# Questions at the Interface: A Nanobody Against a DUF1801 Domain Protein

## The starting design and how it sits

The target is a DUF1801 domain-containing protein from Ideonella, shown here as a sequence that may be one domain of it. The binder is a nanobody of 126 residues. All the structures and binding outcomes below come from a model; none was measured in a laboratory.

Target sequence: MDEGAAAVQAWIEDWPDAAVRQRLRDIRALLQRCVPDGQERLSYRMPTMFRGGVVLHYAAFQQHIGLYPPVRDAALRARLAPWAGPKGNLQLRHDQPLPMDLIEAVVRARLAEQRR

Starting design: QVQLVESGGGPVEAGGSLRLSCAASGRTPDNFAMAWFRQAPGKEREFLSVLRWSDGSTSIADSVKGRFTMSRDPAKITVYLQMNGLKPEDTAVYYCAALLEDLVDDVTRYKYLLDWGQGTQVTVSS

Modelled complex:
């Protein structure tokens, strides 16, 4: 029994909007696929995937899903600019399609940054 | 799981000064920030100041600008709130909070993602 994974699941399933819950499930599934040996738990009170260090925090808010921290890769940051806030953190609005291919690129970039 | 301990509160005469401290211990992840809030009786918690740990930069609420200053001791993972020119309306419980640094631009919007200390009472007598 994995208490961290259970806490992440409960957090997601407690979100009141069903469409947002599905977006959160889709992001979680992507993280699980990219990080099959990773650990999940709540960190900063939000769902988080770990592989030694933080791969990605993600949380829903009233109008968007936030992904943290920003990637460092400059080319990828340029591709992410339409979704990026002022500091490069991603704000994925509920009223727009999720760019799942770009989110996967974010996850893979975060993993590469941790191999140091 | 960060643990926050505030200190330095207490009674003070109007016009006086206090310096509050908040020490962070336990697991402090990368990219964190620390903030000060206060809560007067019967009111919601009010944002006062936030410090981004990566570069030490601060932001302070207009209501206390010029009287309150936030600073840090990077060796101890400790932040301070220097409060000058204290007034009876500054009487409140003062709270330290920790948050993901990425959220500092709108700390009040993200209050439910903050880790809170227990608070320290400041009482300003007339």
């Amino acid at each position: 029994m994995d208490e961290g994974a259970a806490a992440v699941q409960a957090w997601i399933e407690d979100w009141p909007d069903a469409a947002v819950r599905q977006r959160l499930r889709d992001i979680r599934a992507l993280l699980q696929r990219c990080v099959p040996d990773g650990q999940e738990r709540l960190s900063y009170r939000m769902p988080t995937m770990f592989r030694g260090g933080v791969v990605l925090h993600y949380a829903a808010f009233q109008q968007h899903i936030g992904l943290y921290p920003p990637v460092r890769d400059a080319a990828l940051r340029a591709r992410l600019a339409p979704w990026a806030g002022p500091k490069g953190n991603l704000q994925l609005r509920h009223d727009q399609p999720l760019p799942m291919d770009l989110i996967e690129a974010v996850v893979r970039a975060r993993l590469a940054e941790q191999r140091r | 799981q960060v643990q926050l301990v505030e200190s330095g509160g207490g009674p003070v005469e109007a016009g006086g000064s206090l310096r509050l401290s908040c020490a962070a211990s336990g697991r402090t992840p990368d990219n964190f920030a620390m903030a000060w809030f206060r809560q007067a009786p019967g009111k919601e918690r009010e944002f006062l100041s936030v410090l981004r740990w990566s570069d030490g930069s601060t932001s302070i609420a207009d209501s206390v600008k010029g009287r309150f200053t936030m600073s840090r001791d990077p060796a101890k993972i400790t932040v301070y709130l220097q409060m000058n020119g204290l007034k009876p309306e500054d009487t409140a419980v003062y709270y330290c909070a920790a948050l993901l640094e990425d959220l500092v631009d709108d700390v009040t919007r993200y209050k439910y993602l903050l880790d809170w200390g227990q608070g320290t009472q400041v009482t300003v007598s007339s």

Numbering runs sequentially along each chain, not by an antibody scheme.

In the modelled complex, CDR3 does most of the work. The binder's Leu100 lies against target Tyr44, His57 and Tyr68, and its neighbours Asp102 and Leu103 also touch Tyr68. Tyr110, Tyr112 and Leu113 rest on target Phe61. Near the end of the loop, Leu113 touches target Arg45, Leu114 makes a backbone hydrogen bond to it, and Asp115 forms a salt bridge with it. In CDR1, Pro29 covers target Tyr44, while Arg27 sits near target Arg41, a like charge. Arg52 in CDR2 is similarly close to target Lys87. This design is the first template.

## The end of CDR3 beside Arg45

Should Arg27Asn, Arg109Lys and Leu113Ile go into the affinity-maturation round together? Arg27, in CDR1, sits near the like charge of target Arg41. In CDR3, Arg109 has slight contact with target His64, and Leu113 lies on target Arg45 and Phe61.

Result: No; the mutant is predicted to bind less well, and the template stays. The model finds no reliable placement for it, so no new contacts can be read. Two of the replacements are conservative and the third removes a like charge, so the contacts do not explain the loss.

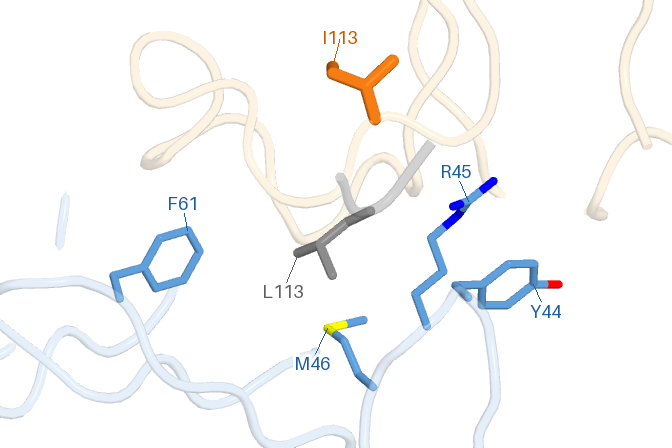
Close-up of Leu113Ile with target residues Tyr44, Arg45, Met46 and Phe61; the old side chain is gray, the new one orange and the target's residues blue. Only one of the repeated predictions is pictured each time, with dashes for its possible hydrogen bonds; a bond that most other predictions lack is treated as absent in the text.

Describe the change in predicted affinity resulting from Phe32Tyr, Leu103Asn, Leu114Ile and Asp115Tyr. Phe32, in CDR1, lightly touches target Tyr44. The others are in CDR3: Leu103 rests on target Tyr68, Leu114 makes its backbone bond to target Arg45, and Asp115 pairs with the same arginine.

Result: Predicted affinity falls steeply, and the template is kept. The mutant has no dependable modelled placement. One likely contributor is Asp115Tyr, which removes the negative charge that paired with Arg45, but the four replacements were not separated.

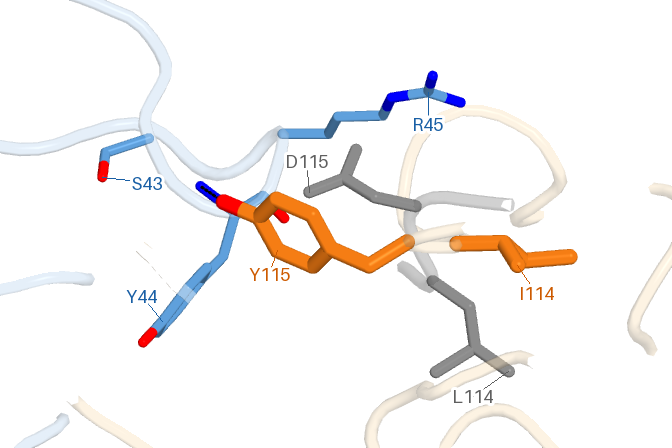
Close-up of Asp115Tyr and Leu114Ile with target residues Ser43, Tyr44 and Arg45.

True or false: Leu100Thr, Asp105Asn, Tyr112Phe and Leu114Gly would cost the binder some of its binding to the target. All four are in CDR3. Leu100 covers target Tyr44, His57 and Tyr68; Asp105 grazes target Lys87; Tyr112 lies on target Phe61; Leu114 bonds through its backbone to target Arg45.

Result: True; a large loss is predicted, and the template stands. The new side chains cannot be placed with confidence. Threonine is smaller and more polar than leucine, which probably suits the mostly aromatic surroundings of position 100 less well, though the blame may be shared.

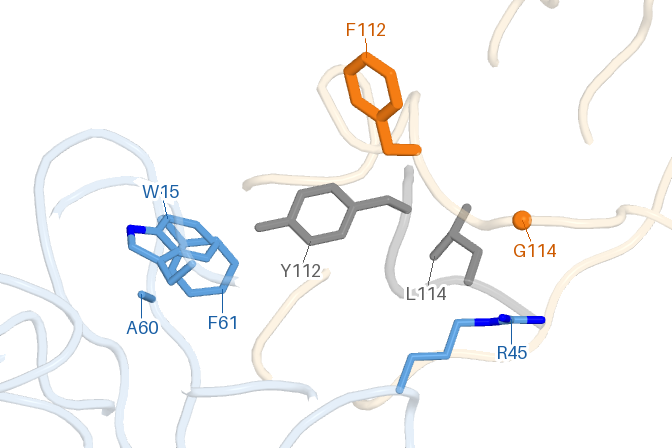
Close-up of Tyr112Phe and Leu114Gly, the mutant laid onto the template's pose, with target residues Trp15, Arg45, Ala60 and Phe61.

## From Tyr44 across to Asp14

Should Pro29Ser, Leu103Ile and Asp106Ala go into the round? Pro29, in CDR1, covers target Tyr44. In CDR3, Leu103 rests on target Tyr68, while Asp106 has no lasting contact with the target.

Result: Yes; the mutant is predicted to bind better and becomes the new template. Ser29 makes a backbone hydrogen bond to Tyr44, Ile103 still rests on Tyr68, and Ala106 remains without a lasting contact. Elsewhere, Val2 reaches Tyr44, Leu100 adds target Met46, and Tyr112 moves from Phe61 to target Trp15. The new hydrogen bond may help, but the gain belongs to the set.

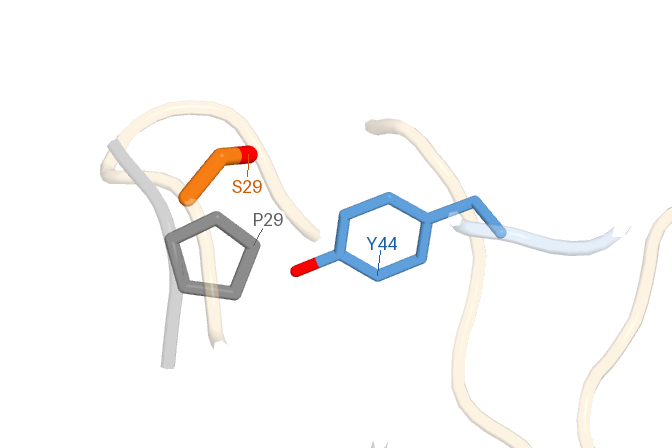
Close-up of Pro29Ser with target residue Tyr44.

Describe the change in predicted affinity resulting from Val107Ile, Tyr112Phe and Leu114Lys, all in CDR3. Val107 has no lasting target contact. Tyr112 rests on target Trp15, and its side chain hydrogen-bonds to the backbone of target Ala60. Leu114 only grazes target Arg45.

Result: Predicted affinity falls, and the template is retained. The binder shifts on the target. Lys114 gains a salt bridge with target Asp14 and a backbone bond to Arg45, while Phe112 keeps Trp15 and Ile107 still finds no partner. Arg27 leaves Arg41, and Leu113 leaves Met46 and Phe61. Phenylalanine has no hydroxyl, so the bond to Ala60 is lost, which may be part of the cost.

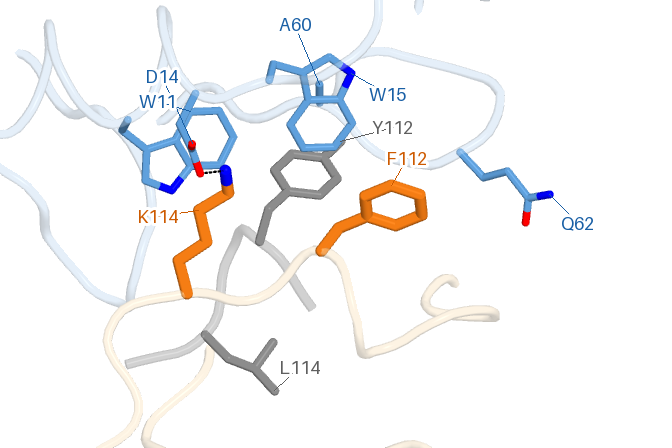
Close-up of Tyr112Phe and Leu114Lys, the old binder laid onto the new pose, with target residues Trp11, Asp14, Trp15, Ala60 and Gln62.

True or false: Asp102Ala, Thr108Ile, Arg109Trp and Leu114Lys would cost the binder some of its binding. These are CDR3 positions too. Asp102 lies on target Tyr68, Thr108 and Arg109 have no lasting contact, and Leu114 grazes target Arg45.

Result: False; binding is predicted to improve, and this mutant becomes the template. The binder shifts again. Ala102 touches Tyr68 and target Asn89, while Ile108 and Trp109 lightly meet Gln62 and Phe61. Lys114 rests on target Trp11 and Trp15, pairs with Asp14 and keeps a backbone bond to Arg45. Its opposite charge suits Asp14, yet the same pairing appeared in the previous, weaker mutant, so it cannot be the whole explanation.

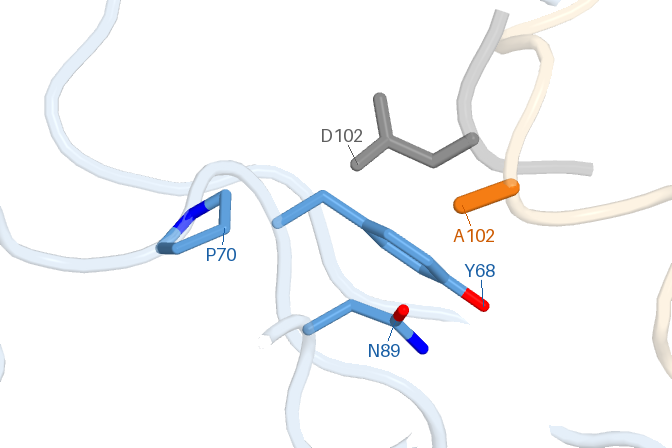
Close-up of Asp102Ala with target residues Tyr68, Pro70 and Asn89.

## The Lys87 edge and the Tyr68 surface

Should Phe32Trp, Glu101Asp, Asp105Glu and Asp115Glu go into the round? Phe32, in CDR1, lies on target Tyr44. In CDR3, Glu101 forms a salt bridge with target Lys87, Asp105 grazes Lys87 and Pro86, and Asp115 touches target Leu42 and bonds through its backbone to Arg45.

Result: No; predicted binding drops sharply, and the template remains. No trustworthy placement emerges. Every acid stays an acid, so lost charge is not the reason; altered side-chain size may matter, but the set does not show where.

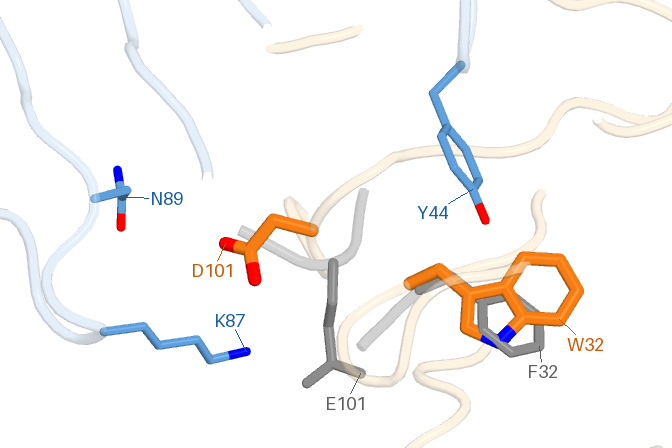
Close-up of Glu101Asp and Phe32Trp, the mutant laid onto the template's pose, with target residues Tyr44, Lys87 and Asn89.

Describe the change in predicted affinity resulting from Ser29Leu, Glu101Asp and Ala102Leu. Ser29, in CDR1, contacts target Tyr44 and makes a backbone hydrogen bond to it. In CDR3, Glu101 pairs with target Lys87, and Ala102 touches Tyr68 and Asn89.

Result: Predicted affinity falls a long way, and the template is unchanged. Leu29 has no lasting contact, so both links to Tyr44 disappear. Asp101 keeps its salt bridge, Leu102 adds Lys87 to its contacts, and Lys114 lets go of Trp15. Losing the Tyr44 links is a plausible cause, though not an isolated one.

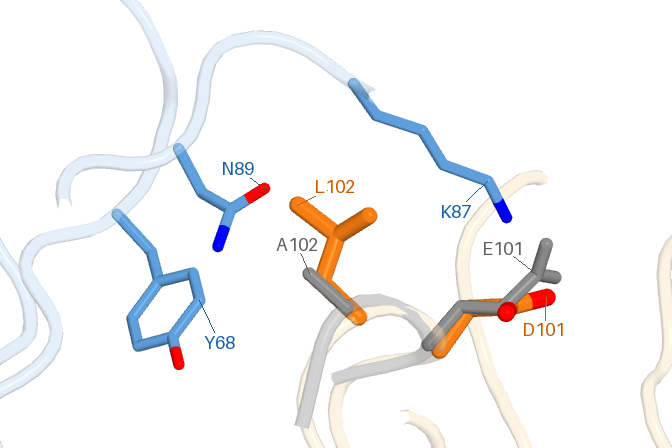
Close-up of Ala102Leu and Glu101Asp with target residues Tyr68, Lys87 and Asn89.

True or false: Leu100Arg, Ala102Ile, Ile108Leu and Lys114Asp would cost the binder some of its binding. Within CDR3, Leu100 covers target Tyr44, Met46, His57 and Tyr68; Ala102 touches Tyr68 and Asn89; Ile108 grazes Gln62; Lys114 meets Trp11 and Trp15, pairs with Asp14 and bonds through its backbone to Arg45.

Result: True; much of the predicted binding goes, and the template holds its place. The mutant cannot be placed reliably. Lys114Asp would set a negative charge near the target's own Asp14, a likely but unisolated cause.

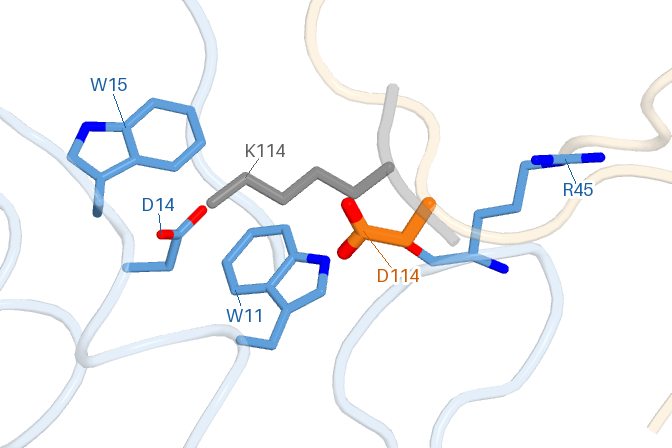
Close-up of Lys114Asp, the mutant laid onto the template's pose, with target residues Trp11, Asp14, Trp15 and Arg45.

## Both ends of the CDR3 loop

Should Leu99Glu, Lys114Arg and Asp115Glu go into the round? In CDR3, Leu99 lightly touches target Tyr44 and Arg45. Lys114 has its contacts with Trp11, Trp15, Asp14 and Arg45, and Asp115 touches Leu42 and bonds through its backbone to Arg45.

Result: No; a steep loss is predicted, and the template stays. The model offers no firm placement. Positions 114 and 115 keep their charges, so charge alone does not explain the result.

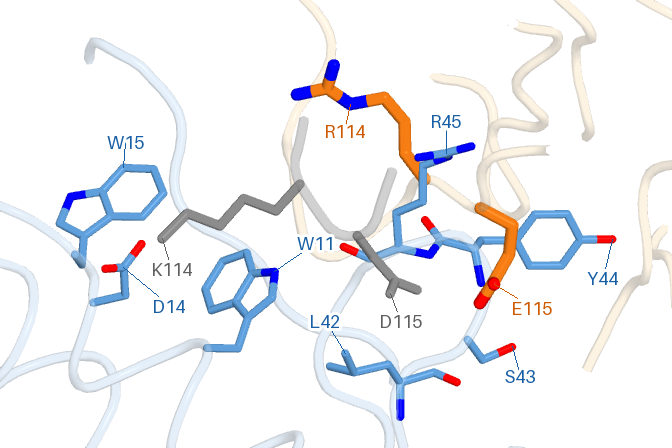
Close-up of Lys114Arg and Asp115Glu, the mutant laid onto the template's pose, with target residues Trp11, Asp14, Trp15, Leu42, Ser43, Tyr44 and Arg45.

Describe the change in predicted affinity resulting from Phe32Ile, Leu99Arg, Ile103Pro and Asp115Asn. Phe32, in CDR1, lies on target Tyr44. In CDR3, Leu99 grazes Tyr44 and Arg45, Ile103 rests on Met46 and Phe61, and Asp115 contacts Leu42 and Arg45.

Result: Predicted affinity falls heavily, and the template is kept. No new contact can be trusted. Leu99Arg brings a positive charge towards target Arg45, which may hurt, but any of the four could contribute.

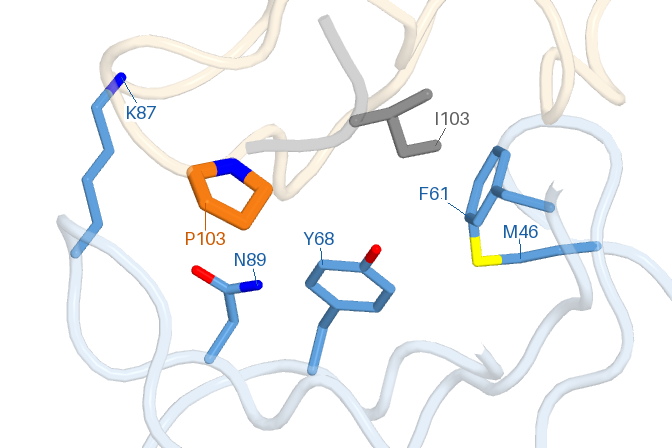
Close-up of Ile103Pro, the mutant laid onto the template's pose, with target residues Met46, Phe61, Tyr68, Lys87 and Asn89.

True or false: Leu99Phe, Ala102Ile, Ile108Pro and Tyr112Arg would cost the binder some of its binding. In CDR3, Leu99 grazes target Tyr44 and Arg45, Ala102 touches Tyr68 and Asn89, Ile108 grazes Gln62, and Tyr112 lies on Trp15, Phe61 and Gln62.

Result: True; the predicted loss is large, and the template stands. Ile102 gains Pro70 and Lys87, but Arg112 gives up Phe61 and Gln62 for Pro16, keeping Trp15. Phe99 only grazes Tyr44, and Pro108 loses its contact. Cys96 and Ala97 also lose their links to Arg45. Replacing an aromatic ring with a charged chain beside Phe61 probably contributes.

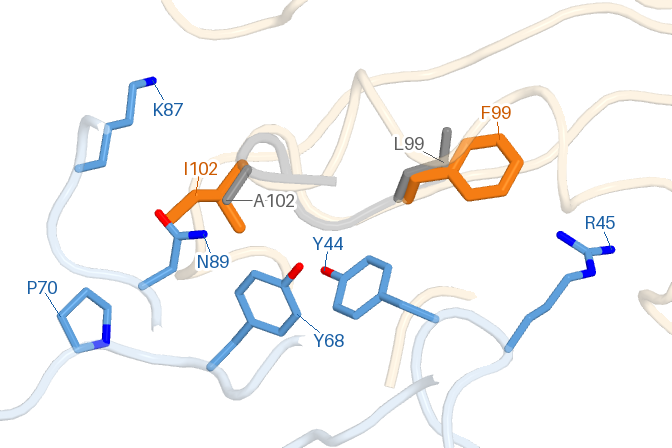
Close-up of Ala102Ile and Leu99Phe with target residues Tyr44, Arg45, Tyr68, Pro70, Lys87 and Asn89.

Should Thr28Ser, Ala98Asp, Tyr112His and Lys114Gly go into the round? Thr28, in CDR1, grazes target Tyr44. In CDR3, Ala98 lies on Tyr44, Tyr112 covers Trp15, Phe61 and Gln62, and Lys114 links to Trp11, Trp15, Asp14 and Arg45.

Result: No; predicted binding is far weaker, and the template remains. The mutant has no settled placement. Glycine has no side chain to pair with Asp14, a probable part of the loss.

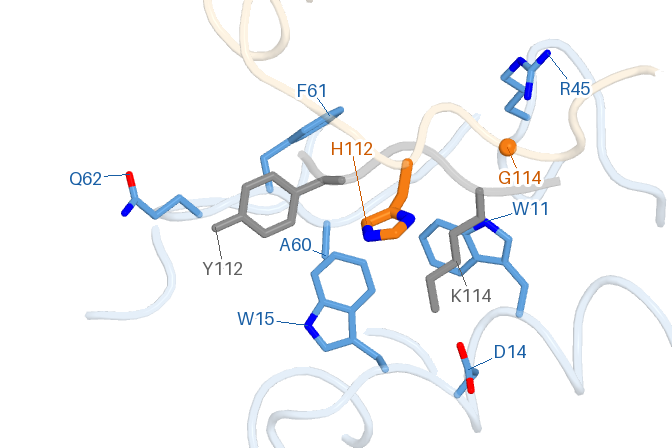
Close-up of Tyr112His and Lys114Gly, the mutant laid onto the template's pose, with target residues Trp11, Asp14, Trp15, Arg45, Ala60, Phe61 and Gln62.

## The Gln62 edge and the Leu100 contacts

Describe the change in predicted affinity resulting from Arg52Thr, Val107Ile, Ile108Asn and Tyr112Phe. Arg52, in CDR2, sits near the like charge of target Lys87. In CDR3, Val107 and Ile108 graze Gln62, and Tyr112 lies on Trp15, Phe61 and Gln62.

Result: Predicted affinity rises, and this mutant becomes the template. Thr52 has no lasting contact, Ile107 grazes Gln62 and Gln63, Asn108 hydrogen-bonds to Gln62, and Phe112 keeps all three neighbours. Gln1 bonds to Arg41 and Asp105 reaches Pro86, while Glu101 trades its salt bridge with Lys87 for looser contact and Lys114 leaves Trp15. Removing the like charge near Lys87 may help. Here Tyr112 had no bond to Ala60 to lose, unlike when Tyr112Phe was first tried.

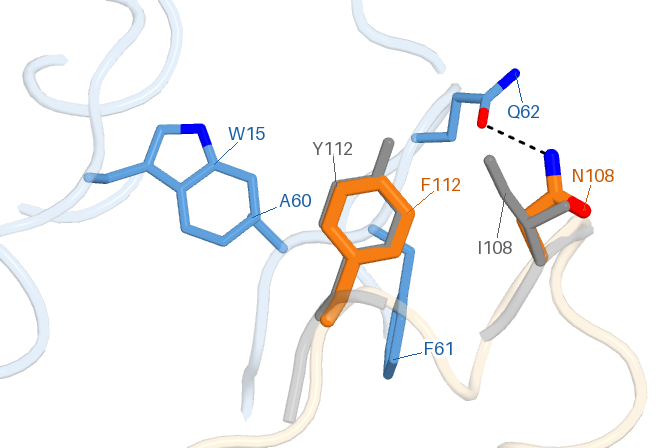
Close-up of Tyr112Phe and Ile108Asn with target residues Trp15, Ala60, Phe61 and Gln62.

True or false: Leu100Ile, Ala106Arg and Asp115Trp would cost the binder some of its binding. In CDR3, Leu100 covers target Tyr44, Met46, His57 and Tyr68, Ala106 touches Phe61, and Asp115 bonds through its backbone to Arg45.

Result: True; a large loss is predicted, and the template is retained. Ile100 loses Met46, and Arg106 swaps Phe61 for His64. Trp115 keeps the backbone bond and adds Leu42. Glu101 regains its salt bridge with Lys87, but Asp105 leaves Pro86 and Asn108 loses its bond to Gln62. The lost contacts fit the fall without showing which replacement drives it.

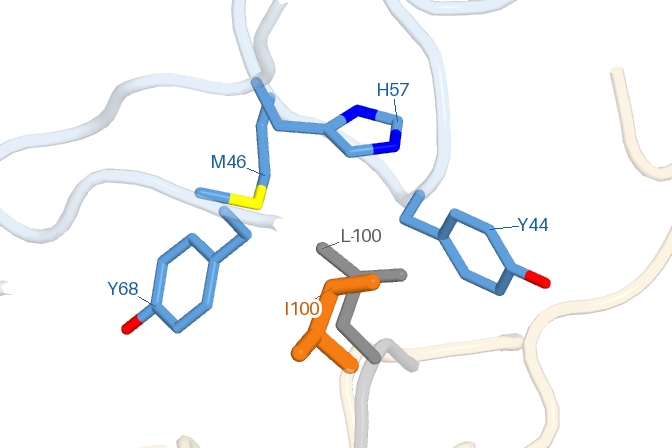
Close-up of Leu100Ile with target residues Tyr44, Met46, His57 and Tyr68.

Should Ser29Leu, Leu100Gln and Phe112Met go into the round? Ser29, in CDR1, contacts target Tyr44 and bonds to it through its backbone. In CDR3, Leu100 covers Tyr44, Met46, His57 and Tyr68, and Phe112 lies on Trp15, Phe61 and Gln62.

Result: No; predicted binding drops steeply, and the template stays. Leu29 still touches Tyr44 but loses the hydrogen bond, Gln100 loses His57, and Met112 loses Gln62. Cys96 and Ala97 release Arg45, and Lys114 leaves Trp11. A polar glutamine probably suits the Leu100 site poorly, though it is one change of three.

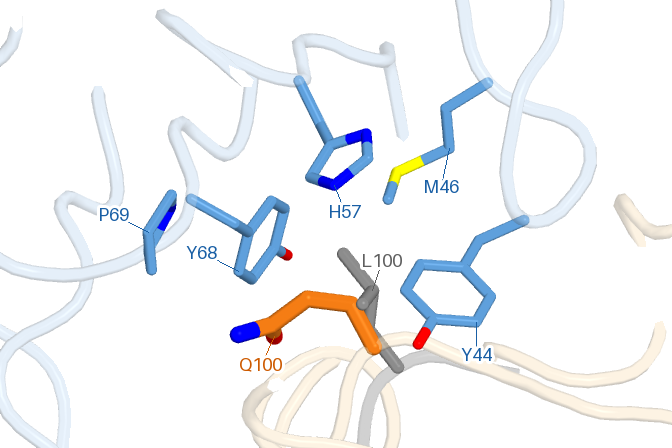
Close-up of Leu100Gln with target residues Tyr44, Met46, His57, Tyr68 and Pro69.

Describe the change in predicted affinity resulting from Ala102Val, Asn108Arg, Trp109Ile and Asp115Ser. In CDR3, Ala102 touches target Tyr68, Lys87 and Asn89, Asn108 hydrogen-bonds to Gln62, Trp109 grazes Phe61, and Asp115 bonds through its backbone to Arg45.

Result: Predicted affinity falls sharply, and the template is unchanged. No reliable placement is found. Extra bulk at position 102 is a suspect, since leucine and isoleucine there also came in weaker mutants, but never alone.

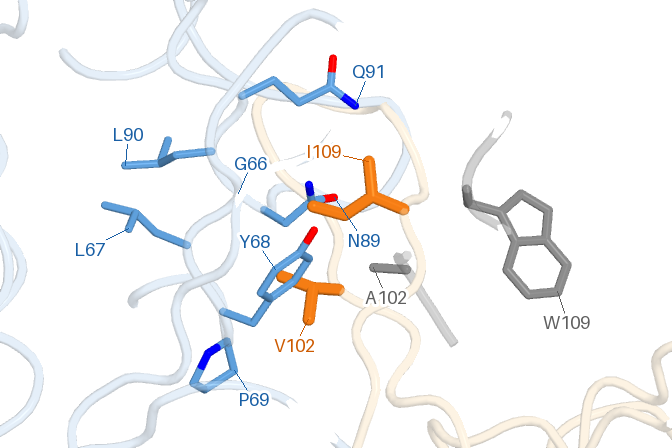
Close-up of Trp109Ile and Ala102Val, the mutant laid onto the template's pose, with target residues Gly66, Leu67, Tyr68, Pro69, Asn89, Leu90 and Gln91.

True or false: Ser29Gly, Leu100Lys, Ala106Ser and Ile107Trp would cost the binder some of its binding. Ser29, in CDR1, contacts target Tyr44 and bonds to it through its backbone. In CDR3, Leu100 covers Tyr44, Met46, His57 and Tyr68, Ala106 touches Phe61, and Ile107 grazes Gln62 and Gln63.

Result: True; binding is predicted to fall far, and the template stands. The mutant cannot be placed with confidence. Leu100Lys puts a charge where a greasy side chain had sat among mostly aromatic neighbours, a likely contributor.

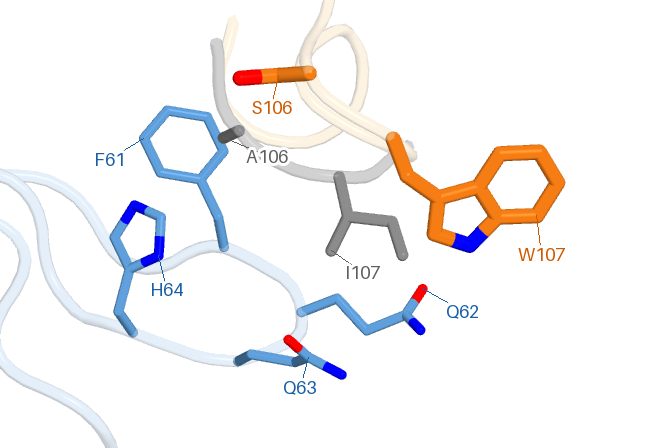
Close-up of Ile107Trp and Ala106Ser, the mutant laid onto the template's pose, with target residues Phe61, Gln62, Gln63 and His64.

The best design overall is therefore the mutant that brought in Thr52, Ile107, Asn108 and Phe112, on top of the earlier Ser29, Ala102, Ile103, Ala106, Trp109 and Lys114. It is predicted to bind far better than the starting design.

Final design: QVQLVESGGGPVEAGGSLRLSCAASGRTSDNFAMAWFRQAPGKEREFLSVLTWSDGSTSIADSVKGRFTMSRDPAKITVYLQMNGLKPEDTAVYYCAALLEAIVDAINWYKFLKDWGQGTQVTVSS

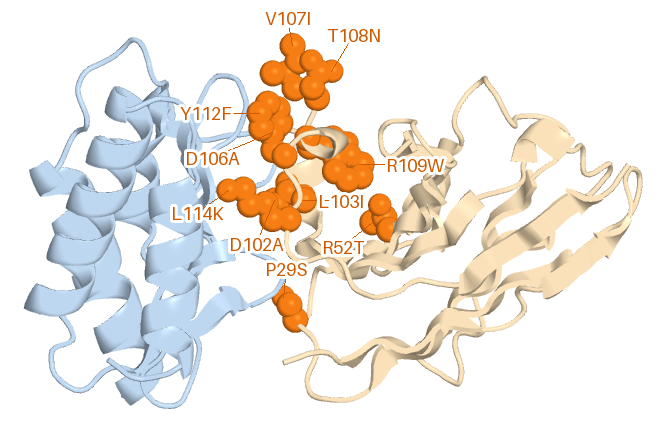
The whole final complex, with the target pale blue, the binder pale orange, and the side chains that differ from the start shown as orange spheres.

## What this target wants from a binder

The predictions favor a greasy, medium-sized side chain at position 100, against target Tyr44, Met46, His57 and Tyr68. Threonine, arginine, isoleucine, glutamine and lysine there all came in much weaker mutants, always with companions. Next to it, small Ala102 is favored beside Tyr68, and Ile103 suits Tyr68 and Phe61.

Position 112 calls for an aromatic ring against Trp15 and Phe61. Phenylalanine belongs to the best design but also appeared in weaker sets, so its value seems to depend on its surroundings. The same holds for Lys114, whose positive charge answers target Asp14: it joined one weaker mutant before a better one. Arginine, aspartate and glycine in its place did not help.

Asp115 is best left alone on this evidence, since every set that changed it was predicted to bind far worse. In CDR1, the predictions favor Ser29 and Phe32 facing Tyr44. Near Lys87, they favor keeping the acids Glu101 and Asp105 and avoiding a positive charge at position 52. Asn108 offers a polar partner for Gln62.

Because replacements were always made in groups, these are preferences to test one at a time, not proven rules.